# Binder design against a Sphingomonas antibiotic biosynthesis monooxygenase

The surface covered by the binder on this Sphingomonas antibiotic biosynthesis monooxygenase has three parts: an N-terminal helical segment rich in leucine and alanine, a patch of β-strands, and a helical stretch bearing both nonpolar and basic side chains. The binder is a 94-residue helical miniprotein that meets the target mainly through its second helix.

Target sequence: MTRWLAPLLLALAPAALAAAEPAKGIVMVGEMIAHPGKGDALYARMQREIPPIPQTKGRRAYEVVRDGKNPDRVVIVEIWDSAEDHAASVKQIDPQAIREVKALMASMKGETFKR

Starting binder sequence: SSLEETIKRVEELIEMVENIKPGDAFKQFEFTVELVEFALDLEEKIEKGEATEAEKKALETLEKKLEDGKDKPEGNKAIFIKILKKVLEILKSA

A model of the two together, with the target as the first chain:
């Protein structure tokens, strides 16, 4: 019943390698493949994870889209002022939300781009 | 065996964190997700009475070392690697 570990794991995000100067911003493109037939549920679940942009420090955009030819393929595009702001937002994620998404998802991959 | 699966997952976590480059926010997030999932899966295994003593000790050690480090400067991948290698050592000593 003691579920304190997950907040500590999130607090130790490895984004602490400092840039020599402030990054201009980043774009993150993530692909999530739902378990077969779970695309509708995954899409809806990621839609509910969109906080109002002005209330999340450094988040400039959050878009959840689907592949028109593969309804189980969901793509997430995020724009952040910095990797540090993104890392700070990760610290606020409810670990059970991670559990729920992982139950719907067979795989995840993505990339980070500098603006 | 189930212990063997736990060992393999920790080896995979070490590989993941070793491949994180500075500023790669997606890889950092991906590692964080898998680490959280590992800890939650192991807690469930313990609650079901299915964990070995090595697995119980490994989770306890992970929790303790992360708690000990929470007030230090922001973590870097070297710290995560050291912690995970200690966890792996405990699992393999069973």
């Amino acid at each position: 019943m003691t579920r304190w570990l997950a907040p500590l794991l999130l607090a130790l995000a490895p984004a602490a390698l400092a840039a020599a100067e402030p990054a201009k911003g980043i774009v993150m493109v993530g692909e999530m493949i739902a378990h077969p037939g779970k695309g509708d549920a995954l899409y809806a679940r990621m839609q509910r994870e969109i906080p109002p942009i002005p209330q999340t420090k450094g988040r400039r955009a959050y878009e959840v889209v689907r592949d028109g030819k593969n309804p189980d393929r969901v793509v997430i595009v995020e724009i952040w002022d910095s990797a540090e702001d993104h890392a700070a937002s990760v610290k606020q994620i409810d670990p059970q939300a991670i559990r729920e998404v992982k139950a719907l998802m067979a795989s995840m991959k993505g990339e980070t781009f500098k603006r | 065996s189930s212990l063997e699966e736990t060992i393999k997952r920790v080896e995979e976590l070490i590989e993941m964190v070793e491949n994180i480059k500075p500023g790669d926010a997606f890889k950092q997030f991906e590692f964080t997700v898998e680490l959280v999932e590992f800890a939650l899966d192991l807690e469930e295994k313990i609650e079901k009475g299915e964990a070995t003593e090595a697995e119980k000790k490994a989770l306890e050690t992970l929790e303790k070392k992360l708690e000990d480090g929470k007030d230090k400067p922001e973590g870097n991948k070297a710290i995560f690697i050291k912690i995970l290698k200690k966890v792996l050592e405990i699992l393999k000593s069973a």

All structures and outcomes described here come from computation, and none has been measured. Substitutions are always in the binder, and each variant is made from and compared with the incumbent, the best design up to that point.

## The second helix and its neighbours

The first variant combines F26I, E44Y and E74M. In the starting binder, Phe26 lies against target Met28 and the strand from Met108 to Glu111, Glu44 forms a salt bridge with target Arg99, and Glu74 grazes target Ala15 and Ala16. Predicted binding is greatly reduced, and no reliable pose emerges. Isoleucine may cover the strands less well than a flat ring, but the three changes cannot be separated.

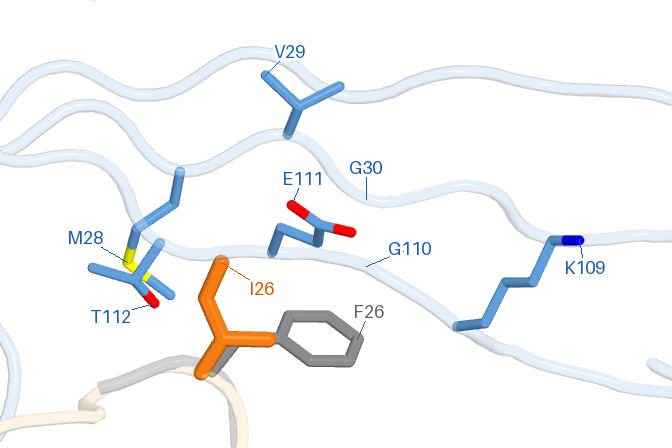
F26I overlaid on the earlier pose near target Met28 and Lys109 to Thr112, with the old side chain gray, the new one orange and target residues blue. Here and below, any dashes link polar atoms that lie close in one sampled model; the text follows the consensus of the predictions, so the two can differ.

A25M, L40W and E67W enlarge three side chains. Binder Ala25 touches target Met28 and His86, Leu40 rests on target Arg99, and Glu67 meets target Leu8. This variant is predicted to bind far more weakly. The complex cannot be placed with confidence, so crowding is only a possible explanation.

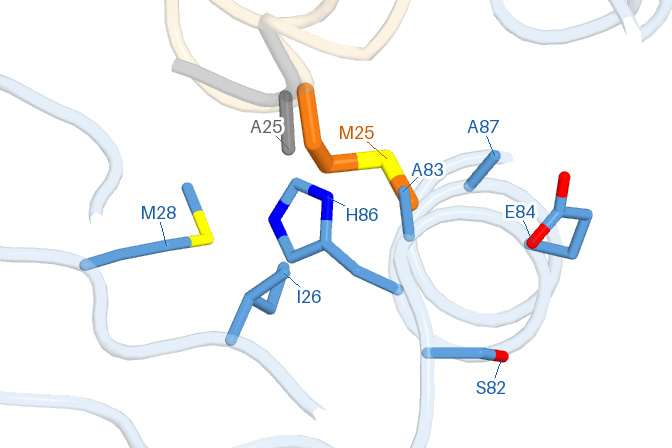
A25M overlaid on the earlier pose, near target Ile26, Met28 and His86.

The next variant carries A39F, E44Y and G75I. Binder Ala39 only brushes target Leu5 and Leu9, Glu44 pairs with target Arg99, and Gly75 grazes target Ala16. Predicted binding is essentially unchanged, and the starting design stays. Phe39 reaches target Thr2, Leu5, Ala6 and Leu9, Tyr44 finds no lasting partner, and Ile75 remains peripheral. Either the salt bridge is dispensable or the added packing offsets its loss.

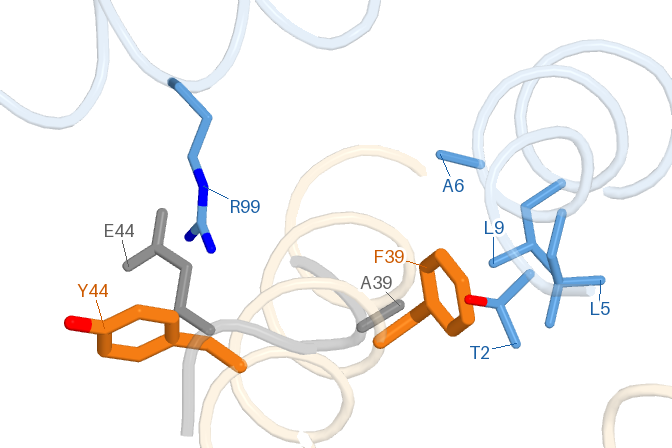
A39F and E44Y, with target Thr2, Leu5, Ala6, Leu9 and Arg99.

G75I reappears with V36W and K70Y. Besides the marginal Gly75, these replace binder Val36, which contacts target Leu10 and Ile98, and Lys70, which contacts target Leu8. The modelled interface deteriorates. Trp36 lies against target Leu9, Val90 and Ile98, Tyr70 has no stable contact, and Ile75 still only skims the surface. Since G75I was tolerated before, the bulky tryptophan or the lost lysine contact is the likelier cause.

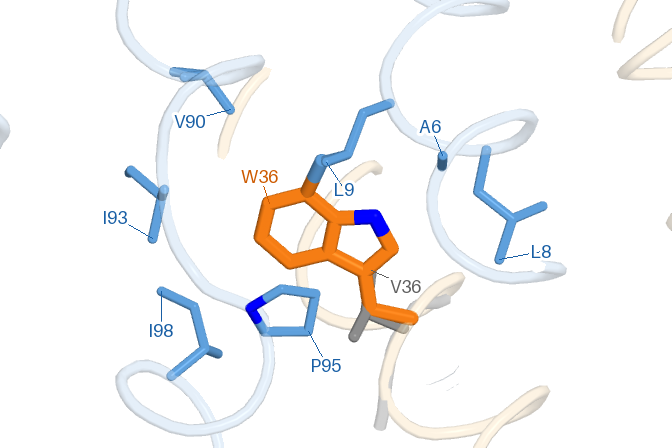
V36W among target Leu9, Val90, Pro95 and Ile98.

A25G, F29I and E44K alter binder Ala25, beside target Met28 and His86; Phe29, against target His86, Val90 and Met108; and Glu44, the partner of target Arg99. Together they are predicted to be very harmful, leaving no dependable pose. Each is a plausible liability: glycine destabilizes helices, isoleucine offers less surface than phenylalanine, and lysine brings positive charge toward an arginine.

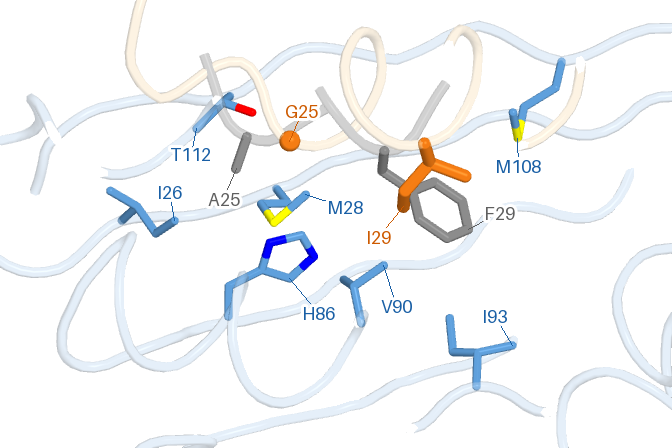
F29I and A25G, with target Met28, His86, Val90 and Met108.

## The face toward the target's N-terminal segment

Q28A shortens a binder glutamine that has no persistent contact with the target. The variant is predicted to bind more tightly and becomes the incumbent. Ala28 settles against target Ala15, and binder Ile20, Phe26 and Thr32 gain contacts with target Leu17, Gly30 and Pro14, respectively, although Ala25 leaves target His86. A small, helix-favoring side chain probably lets this nonpolar segment approach more closely.

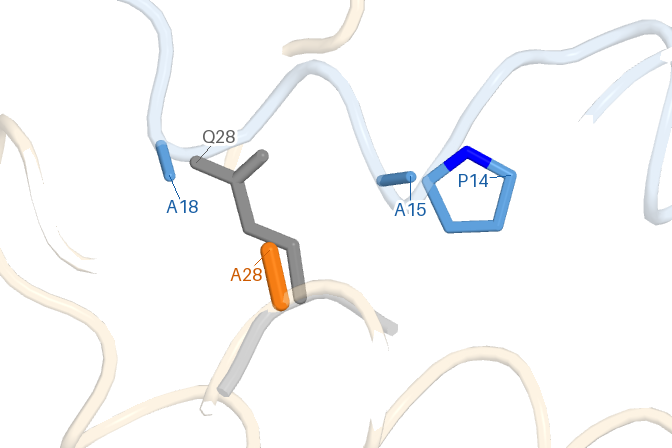
Q28A beside target Pro14, Ala15 and Ala18.

In the binder's third helix, E63F replaces a glutamate that lies against target Leu5. The substitution is predicted to be harmless but brings no clear gain, and it is not retained. The ring contacts target Trp4, Leu5 and Leu8, a chemically sensible match, so more nonpolar contact does not by itself ensure a better design.

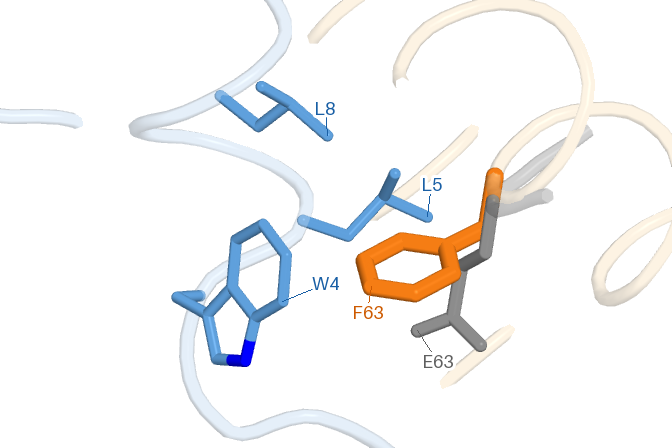
E63F with target Trp4, Leu5 and Leu8.

E63F is then combined with V10A and E43Q. Binder Glu63 again starts on target Leu5, Val10 has no regular target contact, and Glu43 lightly touches target Arg3 and Leu5. The modelled interface improves, and all three substitutions join Q28A in the incumbent. Phe63 meets target Trp4, Pro7 and Leu8, Gln43 also meets Trp4, and Ala10 stays out of contact. The N-terminal segment appears to resettle, with binder Leu35 trading target Leu9 for Ala11 and Pro14. Because E63F alone was neutral, the gain seems to need at least one of its companions.

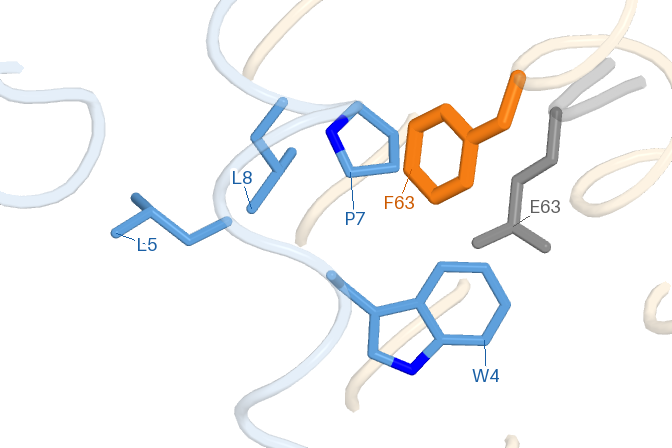
E63F with target Trp4, Leu5, Pro7 and Leu8.

A28L, E30D and F80M follow. In the incumbent, Ala28 fits against target Ala15 and Ala18, Glu30 against target Met108, and Phe80 against target Ala13, Pro14 and Leu17. Predicted binding is sharply reduced. Leu28 touches target Leu17 instead, Asp30 keeps its partner, and Met80 retains only Ala13. Hydrogen bonds from binder Gly23 and Thr32 to the target backbone disappear. Leucine may push the segment away, consistent with the benefit of alanine here, though losing the Phe80 ring could also matter.

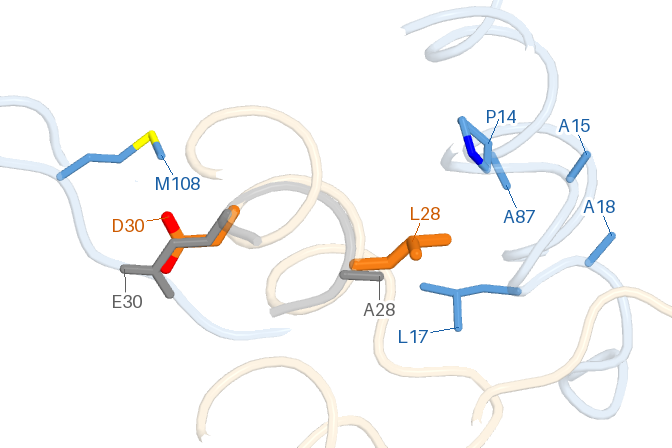
A28L and E30D, with target Ala15, Leu17, Ala18 and Met108.

T32F, G75F and N76W introduce aromatic rings. Binder Thr32 contacts target Leu12 and hydrogen-bonds to the backbone of target Ala15, while Gly75 and Asn76 graze the region around target Leu17. The variant is predicted to bind much more weakly. Phe32 reaches target Pro14, Val90 and Ile98, Trp76 reaches target Leu12 and Ala16, and Phe75 has no settled partner. The threonine hydrogen bond is gone, as are target contacts of binder Ala28, Phe31 and Leu35, suggesting that the added bulk disturbs a close fit.

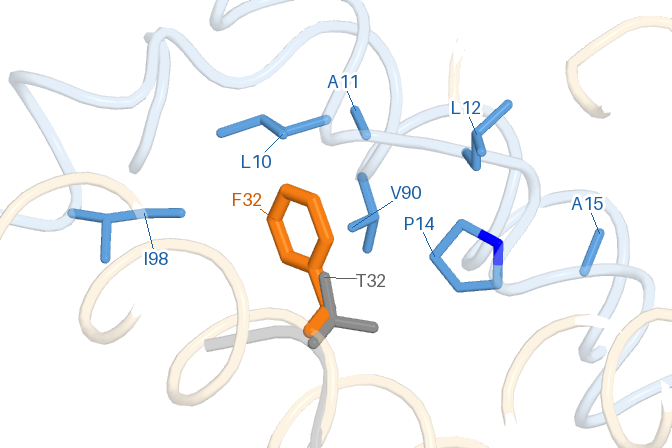
T32F near target Leu12, Pro14, Ala15, Val90 and Ile98.

## The strand patch and adjoining helices

F26L changes only the binder ring that spans target Met28 and Met108 to Glu111. It is predicted to be very harmful. Leu26 keeps target Met28, Gly110 and Glu111 and its backbone hydrogen bond to Thr112, but no longer reaches Met108 or Lys109. Neighbouring binder Ala25 loses its own bond to target Thr112. Hydrophobicity alone thus seems insufficient: target Gly110, having no side chain, probably leaves a flat surface best covered by a ring.

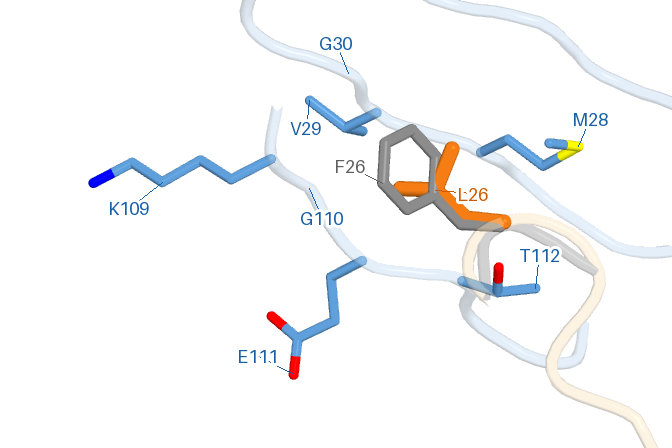
F26L with target Met28, Gly30 and Lys109 to Thr112.

The combination V33W, L35M and E47S replaces binder Val33, on target Ile98 and Lys102; Leu35, on target Ala11 and Pro14; and Glu47, which brushes target Met1 and Trp4. The modelled interface deteriorates severely. Trp33 extends its reach to target Val101, Met105 and Met108, but Met35 merely grazes target Leu9 and Ser47 makes no lasting contact. Binder Leu66 and Glu67 also lose their hold on the N-terminal segment, and these losses may outweigh what the tryptophan adds.

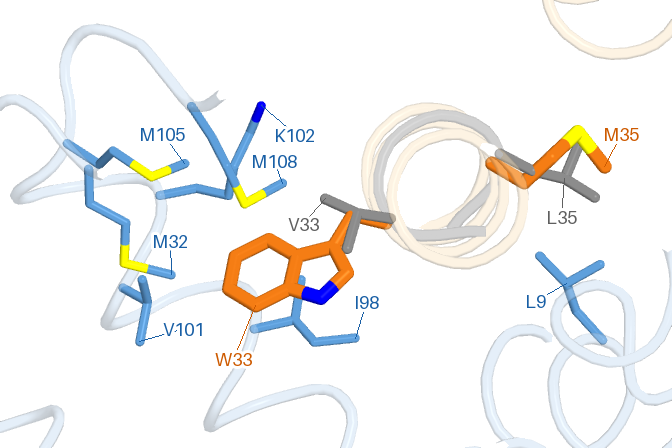
V33W and L35M, with target Leu9, Ile98, Val101, Lys102, Met105 and Met108.

F26L is next joined by T32S and F63E. Binder Phe26 covers the target strands, Thr32 engages target Leu12 and Ala15, and Phe63 rests on target Trp4, Pro7 and Leu8. Predicted binding is greatly reduced, with no trustworthy pose. F26L alone carries a large penalty, so the effects of the other two remain unresolved.

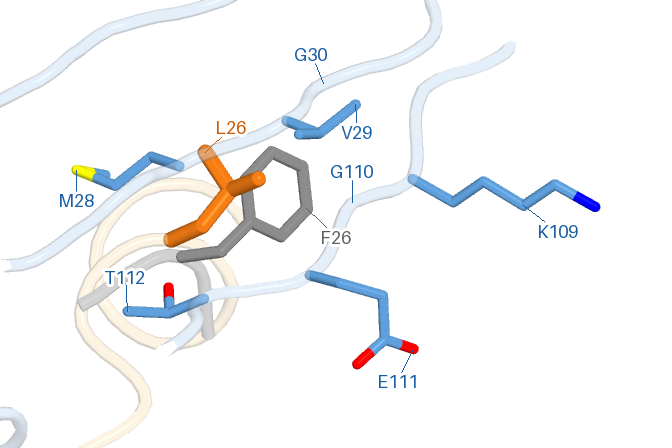
F26L near target Met28, Gly110, Glu111 and Thr112.

Another variant makes F26L and F63E, removing the same rings from the strands and the N-terminal segment, together with N76Q, at a binder asparagine that skims target Leu17. It is predicted to bind far more weakly. Leu26 shows the same shrunken footprint, Glu63 only grazes target Pro7, and Gln76 stays marginal. Binder Ala25 again loses its bond to target Thr112, which supports the idea that the Phe26 ring positions the start of the helix.

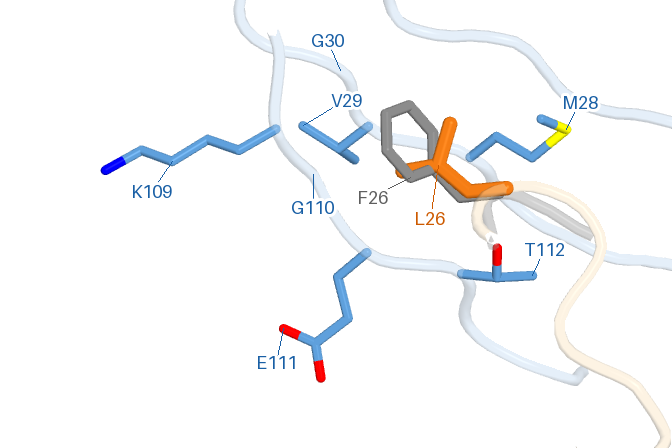
F26L with target Met28, Lys109, Gly110 and Thr112.

E74A truncates a binder loop glutamate that, in the incumbent, contacts target Ala16 and forms a salt bridge with target Lys91. The modelled interface deteriorates. Ala74 scarcely reaches Ala16 and cannot pair with the lysine, and the hydrogen bond between binder Asp24 and target Thr112 is also lost. The glutamate probably helps tether the loop through its charge and length.

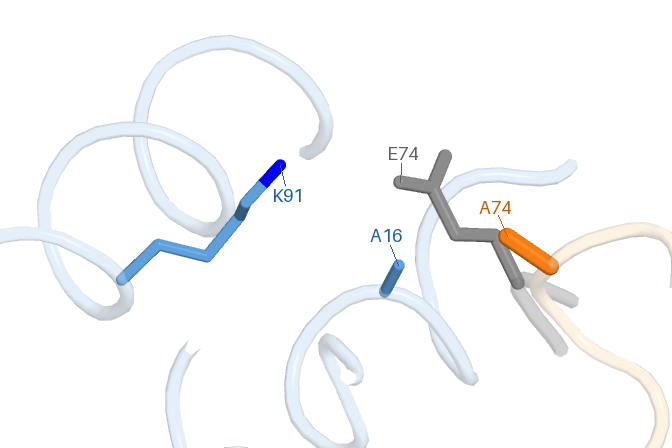
E74A with target Ala16 and Lys91.

F26E puts a carboxylate in place of the binder ring on target Met28 and Met108 to Glu111. Predicted binding is drastically reduced, and no credible pose remains. Burying a charge on this patch, close to target Glu111, is likely to be costly.

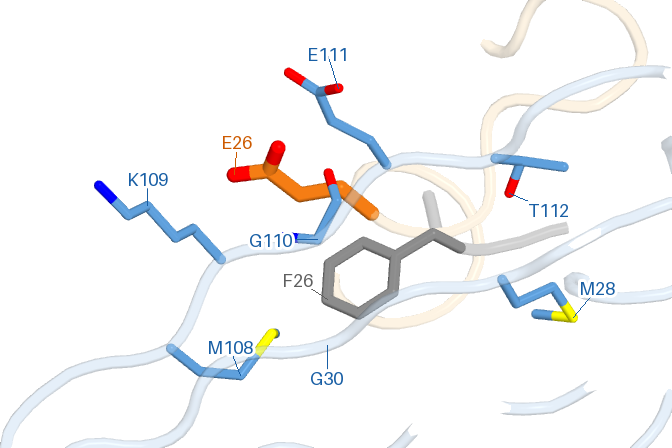
F26E near target Met28, Gly30 and Met108 to Thr112.

## What the target wants from a binder

The best design carries V10A, Q28A, E43Q and E63F. It is predicted to bind far more tightly than the starting design, and its interface is modelled with confidence.

Final binder sequence: SSLEETIKRAEELIEMVENIKPGDAFKAFEFTVELVEFALDLQEKIEKGEATEAEKKALETLFKKLEDGKDKPEGNKAIFIKILKKVLEILKSA

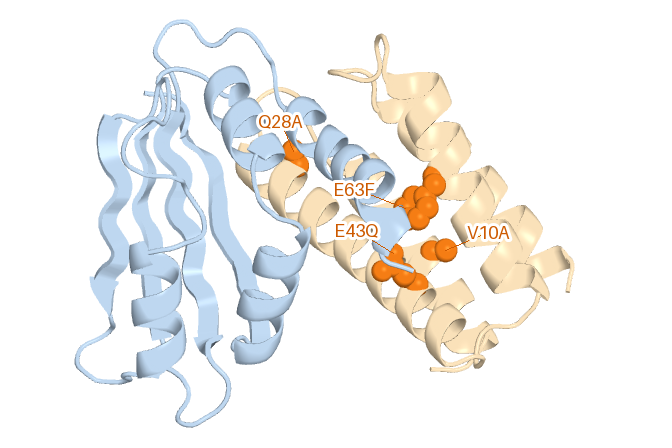
The final complex, with the target pale blue, the binder pale orange and side chains that differ from the start as orange spheres.

The predictions favor phenylalanine at binder position 26, lying across the target strands, with the backbone at positions 25 and 26 hydrogen-bonded to target Thr112. They also favor a small side chain at 28, against target Ala15 and Ala18, and a glutamate at 74, paired with target Lys91. Single substitutions support each of these preferences.

The evidence elsewhere comes largely from combinations and is less certain. It favors keeping binder Phe29 on target His86, Val90 and Met108, and moderate side chains at the centre of the second helix: Thr32, Val33, Leu35 and Val36. Binder Phe31, Phe63 and Phe80 cover the target's nonpolar N-terminal segment, with Phe63 accompanied by Gln43 and Ala10 in the improved design. Acidic binder residues 34, 37, 41 and 44 complement target Lys102 and Arg99, although Glu44 appears replaceable.

The changes to avoid are aliphatic or acidic replacements at position 26, removal of the acid at 74 and, more tentatively, added bulk at 25, 28, 32, 33 or 36. On this surface, the predictions reward a close fit more consistently than a larger side chain.